# Fitting a minibinder to a DUF501 protein

A lone tryptophan stands out at this site on a DUF501 domain-containing protein from Actinomycetota. Its neighbors include an alanine-rich helix, a glycine-tyrosine loop and several charged side chains.

Target: MLTHSDEDRLVVEAQLGRELRGDWAVVRRCHLGVPMAIESYPRTPDGAPFPTLFWLTCPVLAKRAGRLEGDGWMAALTERLEAEGNLRARLARAIERYRARRDAHEPVQGGGGPPGGGPDRVKCLHAHLAHELADPPNPIGALTLAAAGYPDCREPCFRVVEPG

Starting binder: MKKKLSEEEVEEYSKKFRKVAKKVKRKKFRKKLLKKLAKKAKSKKLKKQLKLLERMVVAAAYVDFTKEQIEDIVTWLYSYSPDVLELLNEFA

This is the structural model for those sequences.
Amino acid sequence: MLTHSDEDRLVVEAQLGRELRGDWAVVRRCHLGVPMAIESYPRTPDGAPFPTLFWLTCPVLAKRAGRLEGDGWMAALTERLEAEGNLRARLARAIERYRARRDAHEPVQGGGGPPGGGPDRVKCLHAHLAHELADPPNPIGALTLAAAGYPDCREPCFRVVEPG
Amino acid sequence: MKKKLSEEEVEEYSKKFRKVAKKVKRKKFRKKLLKKLAKKAKSKKLKKQLKLLERMVVAAAYVDFTKEQIEDIVTWLYSYSPDVLELLNEFA
Repeated sequence: MLTHSDEDRLVVEAQLGRELRGDWAVVRRCHLGVPMAIESYPRTPDGAPFPTLFWLTCPVLAKRAGRLEGDGWMAALTERLEAEGNLRARLARAIERYRARRDAHEPVQGGGGPPGGGPDRVKCLHAHLAHELADPPNPIGALTLAAAGYPDCREPCFRVVEPG
Repeated sequence: MKKKLSEEEVEEYSKKFRKVAKKVKRKKFRKKLLKKLAKKAKSKKLKKQLKLLERMVVAAAYVDFTKEQIEDIVTWLYSYSPDVLELLNEFA
């Protein structure tokens, strides 16, 4: 059951800069109570597969993840996966948990692989970050989160302003 | 020639890393840490490396990383900058 409040909808849509349709729920909040990650149903309202299970919504982390990607971190982490069989095996187990959790909502045949890549290659740091925040452990997500740093904000990045 | 950390060294630095992470939420400790890092930041490269250390320690204060995840962090930090990892000795 993926549900969300109207208040969370307003905040998350503001964080992402777009309207979200379908079923989703907040699965991680920051220290100020603001959504950081959501879990989405693996099928759009019109019936198409939607393979992205977890979305990073924190704008500070999203920006920092983008900077890490621009600094070559995906290639660097891929090289480490090649060098360390234990790390690669732990990532493979994280990917299987991701798929099992997605399939528990609805099996998604033909929906493609996980958006962060397979166990041998890092394709998207935002996807791994979202996974670590929502359903740890993900060893690539943990390294990415550590490098990006926790957004220890003093004030909420978004809040709903009540009329009157 | 770049040395790898032994399993014993990884375990030792992981304990120090956790000790610093537990303290970094304390306002006085955070200020002390930042002050020392600023004094050591003598180049653009070192500034980036010290910023990475700060971020990793703060992340570990807010995120309950597993033992294996801490070991991954320590190993990464060492491969990135052995000198920066060794600063944990001053704060642990």

That tryptophan is target W73. The 92-residue binder faces the site mainly with helices 3 and 4 and the loop between them. All structures and binding effects here are computed, not measured. Each mutant changes the binder and is compared with the baseline, the best design so far.

## 1. What do V58->F in helix 3 and D72->L, I73->Y and W76->V in helix 4 do?

Prediction: Binding is greatly reduced, and the mutant has no reliable pose. In the baseline, binder D72 forms a salt bridge with target R90, and binder W76 rests against target W73, R80 and L143. Those contacts may matter, but no single mutation can be blamed.

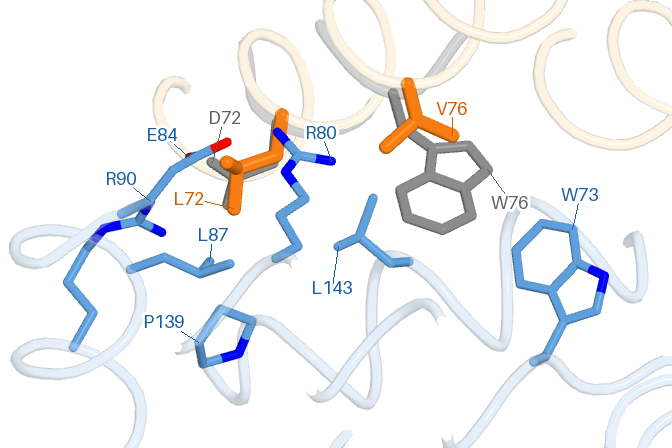
D72->L and W76->V overlaid on the baseline pose near target W73, R80, R90 and L143, with old side chains gray, new ones orange and target residues blue. In every panel, a dashed line is a polar contact in that particular model; only those that persist from model to model count as bonds in the text.

## 2. How do Y62->W in helix 3 and I73->R in helix 4 fare?

Prediction: The pair is computed to be highly unfavorable, with no dependable placement. Binder Y62 normally lies against target Y150 and D152, and binder I73 against target A146. A long, charged arginine may suit that small nonpolar surface poorly.

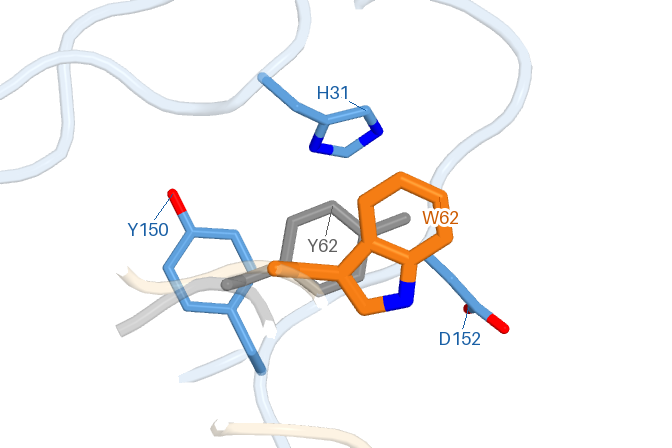
Y62->W beside target H31, Y150 and D152.

## 3. What about A59->S in helix 3 with Y80->R in helix 4?

Prediction: The mutant is predicted to bind more tightly and becomes the baseline. Where alanine only grazed the target, binder S59 hydrogen-bonds to the backbone of target L145 and Y150. Binder R80 brushes target W73, whereas the tyrosine made no lasting contact. The small hydroxyl is the likelier contributor, though the mutations are not tested separately.

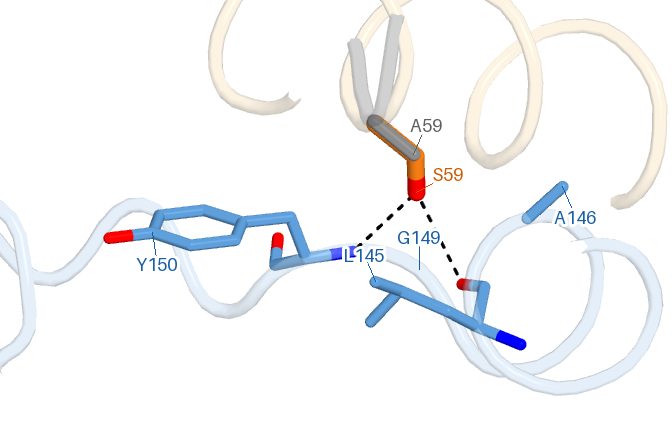
A59->S beside target L145, A146, G149 and Y150.

## 4. What follows from F65->N in the loop and T75->F in helix 4?

Prediction: Binding is reduced. Binder F65 covered target A142 and L145, while asparagine finds no stable partner. Binder F75 has less contact with target R80 than threonine had, and binder S59 loses its bond to target L145. Uncovering the nonpolar patch plausibly contributes.

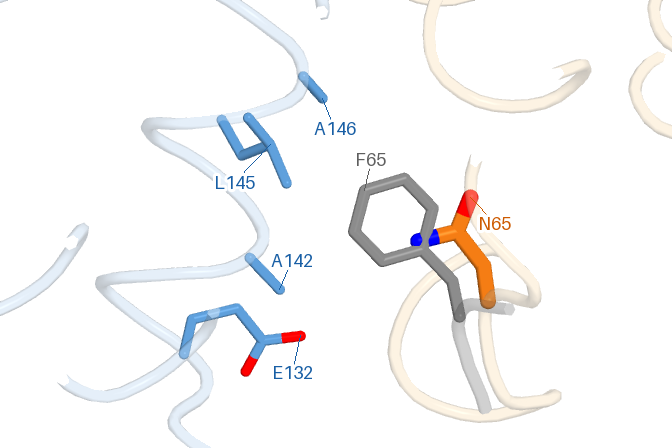
F65->N near target A142, L145 and A146.

## 5. How do R55->L, V58->I, Y62->G and F65->Y affect helix 3 and the loop?

Prediction: Much weaker binding is expected. Binder L55 cannot make arginine's hydrogen bond to the target A148 backbone, I58 loses touch with target D152, and glycine gives up the ring that met target H31, Y150 and D152. Binder Y65 keeps its packing and adds a bond to the target A146 backbone, apparently too little to compensate.

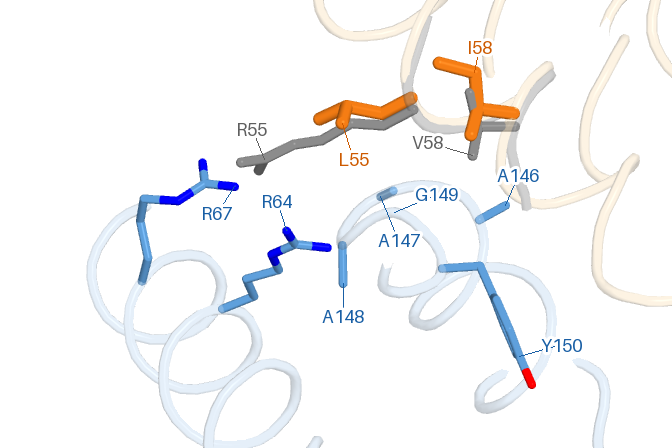
R55->L and V58->I near target R64 and the stretch from A146 to Y150.

## 6. Where do M56->T, S59->F, E68->Q and W76->E take the two helices?

Prediction: They are computed to be strongly unfavorable, leaving the pose uncertain. Phenylalanine removes binder S59's hydroxyl and may crowd the target backbone. Binder E76 would put a charge where tryptophan met nonpolar target W73 and L143.

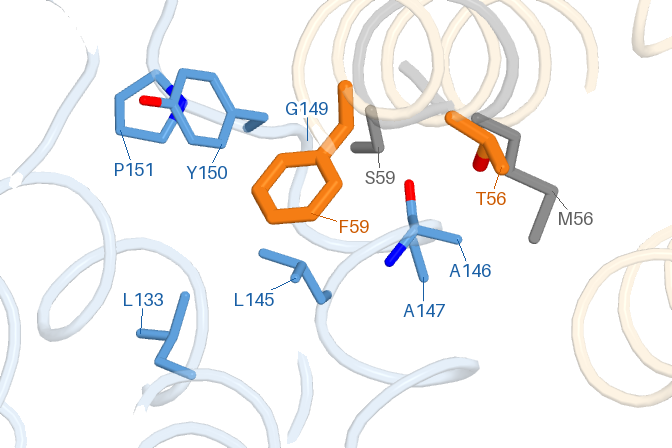
S59->F and M56->T overlaid on the baseline pose near target L145, A146 and Y150.

## 7. What happens with Y62->V, V63->I, F65->M and I73->V, in and around the loop?

Prediction: The mutant is predicted to bind more weakly. Binder V62 keeps target Y150 but loses H31 and D152, and binder M65 shifts from target A142 and L145 to A146. Binder I63 keeps valine's partners, while V73 hardly reaches the target. New salt bridges to target D71 and R90 seem not to offset the thinner packing.

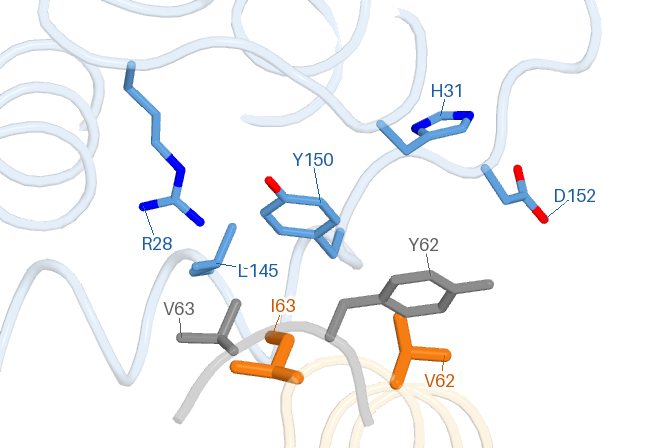
V63->I and Y62->V near target H31, L145, Y150 and D152.

## 8. What comes of R55->W and M56->S in helix 3, with D72->I and R80->L in helix 4?

Prediction: Binding is essentially unchanged, and the baseline stays. Binder W55 still lies on target A148 and G149, but S56 only skims target A146, and L80 makes no lasting contact. Binder I72 trades the target R90 salt bridge for contact with target L87, keeping L143. The bridge thus appears dispensable in this combination.

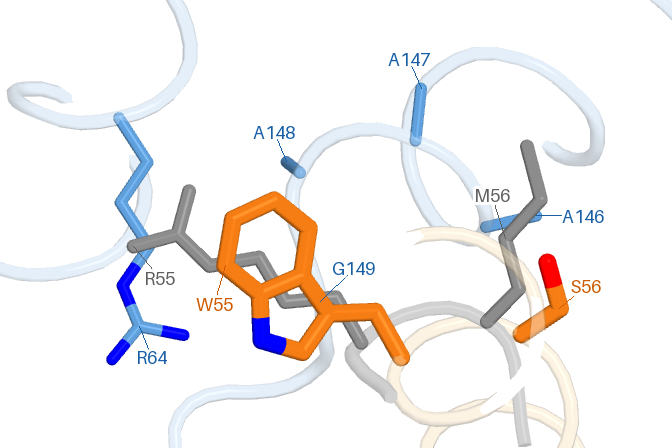
R55->W and M56->S near target R64 and A146 to G149.

## 9. How does R55->D in helix 3 combine with E68->Q in helix 4?

Prediction: Binding drops sharply, and no trustworthy pose emerges. Binder R55 sat near target R64 and R67, so an acid might look attractive. However, aspartate cannot donate a hydrogen bond to the target A148 backbone and may be repelled by nearby carbonyls. Removing binder E68's charge beside target R90 could also be responsible.

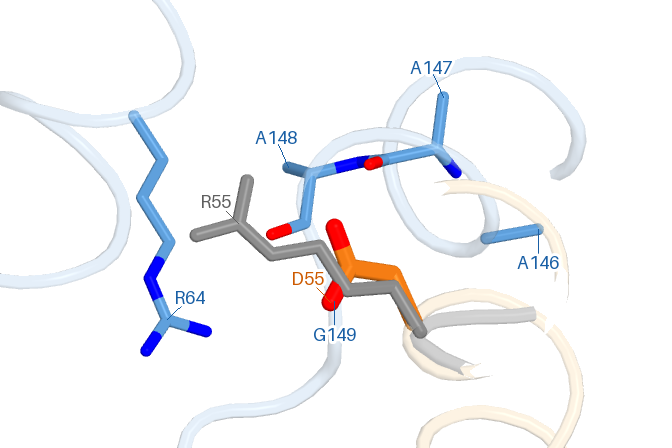
R55->D overlaid on the baseline pose near target R64 and A146 to G149.

## 10. What is the effect of L52->D, R55->V, E68->D and I73->V across both helices?

Prediction: The set is computed to be very unfavorable. Binder L52 nestled against target W73 and A147, a nonpolar contact that aspartate abandons. Binder V55 loses the backbone hydrogen bond and makes only glancing contact. Binder D68 and V73 keep their partners, suggesting that the trouble lies in helix 3.

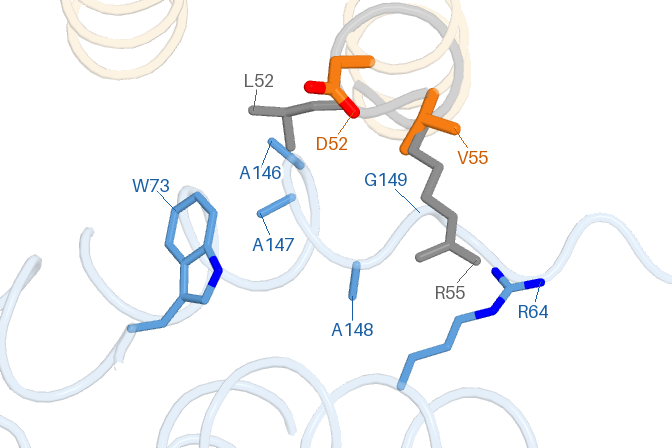
R55->V and L52->D near target W73 and A146 to G149.

## 11. How do R30->T in helix 2, L52->F and R55->L in helix 3, and Q69->H in helix 4 perform?

Prediction: Binding is far weaker. Binder T30 loses the salt bridge to target D152, and L55 retains only target G149. Binder H69 exchanges a hydrogen bond to target E132 for contact with target P137 and P139. Since binder F52 keeps leucine's partners, the combined polar losses are a plausible cause.

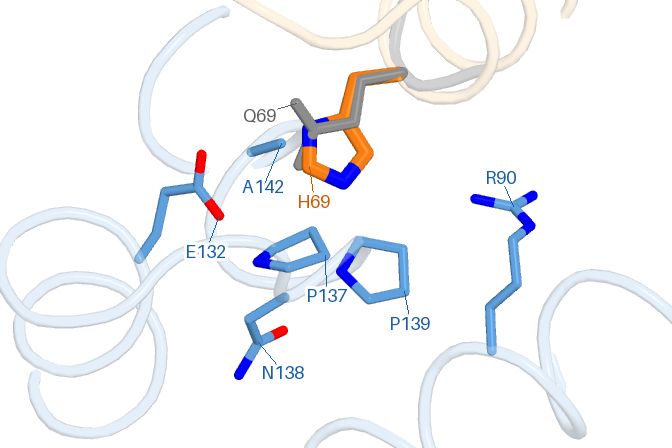
Q69->H near target E132, P137, P139 and A142.

## 12. What do Y62->D and V63->Y at the start of the loop do alongside Q69->L and D72->Q in helix 4?

Prediction: The mutant is predicted to bind much more weakly. Binder Y63 gains hydrogen bonds to target E132 as L69 loses that link, and Q72 replaces the target R90 salt bridge with a hydrogen bond. Binder D62 loses target H31 and D152, perhaps because an acid is a poor substitute for a ring beside another acid.

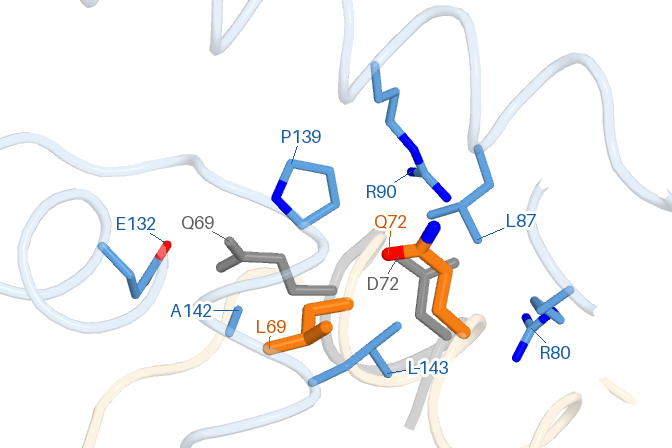
D72->Q and Q69->L near target R80, R90, E132, A142 and L143.

## 13. What about S59->A in helix 3 with D72->G in helix 4?

Prediction: Binding is severely reduced, with no convincing pose. Alanine removes the hydroxyl that bonded to target L145 and Y150. Glycine removes the side chain that met target R90 and L143, and may loosen the helix. Either could contribute.

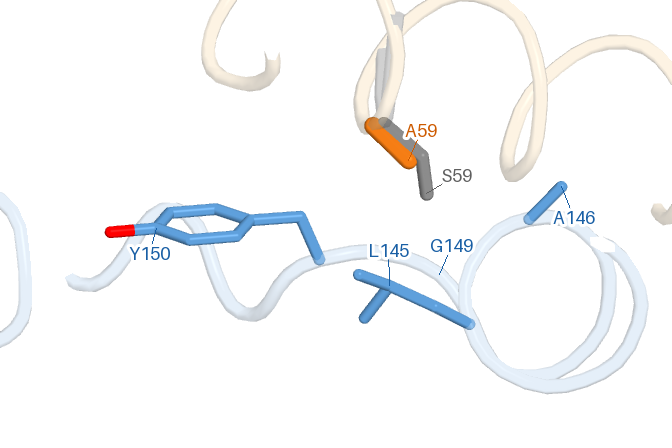
S59->A overlaid on the baseline pose near target L145, A146, G149 and Y150.

## 14. How does the interface respond to R55->Y and M56->E in helix 3, F65->M in the loop and E68->D in helix 4?

Prediction: The combination is computed to be highly unfavorable, and its placement is unresolved. Binder M56 lay on target A146 and A147, where a charge may be costly to bury. Bulk at binder position 55 is a less obvious explanation, since tryptophan was accommodated there.

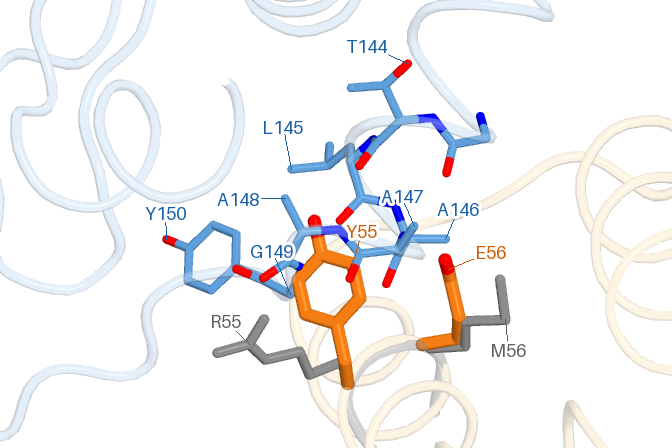
R55->Y and M56->E overlaid on the baseline pose near target L143 to Y150.

## 15. What results from R55->N in helix 3 and Q69->D, T75->K and W76->L in helix 4?

Prediction: Binding is improved, and this mutant becomes the baseline. Binder N55 hydrogen-bonds to the backbone of target A147 instead of A148, possibly benefiting from shedding a positive charge near target R64 and R67. Binder L76 keeps target W73, R80 and L143. Binder K75 scarcely meets target R80, and D69 swaps a hydrogen bond for a like-charge approach to target E132. Those two changes do not explain the gain, and no mutation can take sole credit.

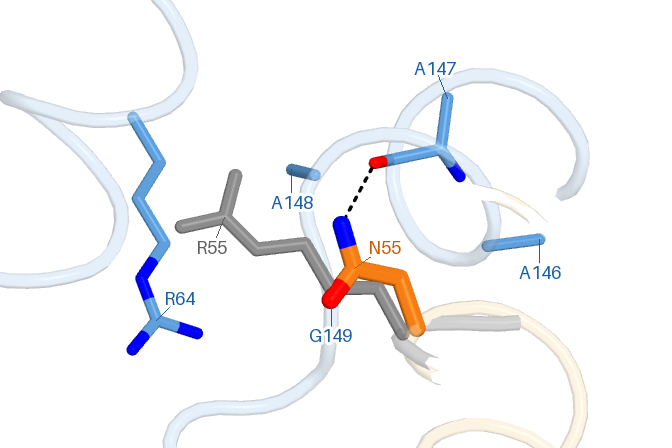
R55->N near target R64 and A146 to G149.

## What the target wants

The best design carries A59->S, Y80->R, R55->N, Q69->D, T75->K and W76->L. It has a confidently modelled interface and is predicted to bind much more tightly than the start.

Final binder: MKKKLSEEEVEEYSKKFRKVAKKVKRKKFRKKLLKKLAKKAKSKKLKKQLKLLENMVVSAAYVDFTKEDIEDIVKLLYSRSPDVLELLNEFA

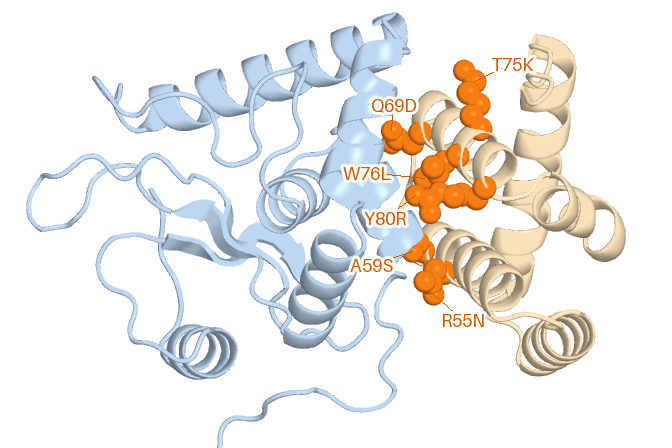
The final complex, with the target pale blue, the binder pale orange and side chains changed from the start shown as orange spheres.

The predictions favor small hydrogen-bond donors facing the target backbone from L145 to Y150, namely binder N55 and S59. Around them they favor nonpolar cover: binder L52 and L76 on target W73, M56 and I73 on target A146, and V63 and F65 on target L145. Binder Y62 spans target H31, Y150 and D152.

At the edges, the best design pairs binder R30 with target D152, and binder E68 and D72 with target R90, although isoleucine at 72 is tolerated in one combination.

The predictions argue against charges on the nonpolar patches, acidic or short branched nonpolar residues at binder position 55, and replacing binder S59, Y62, F65, E68 or I73. Because every mutant combines mutations, these preferences remain inferences.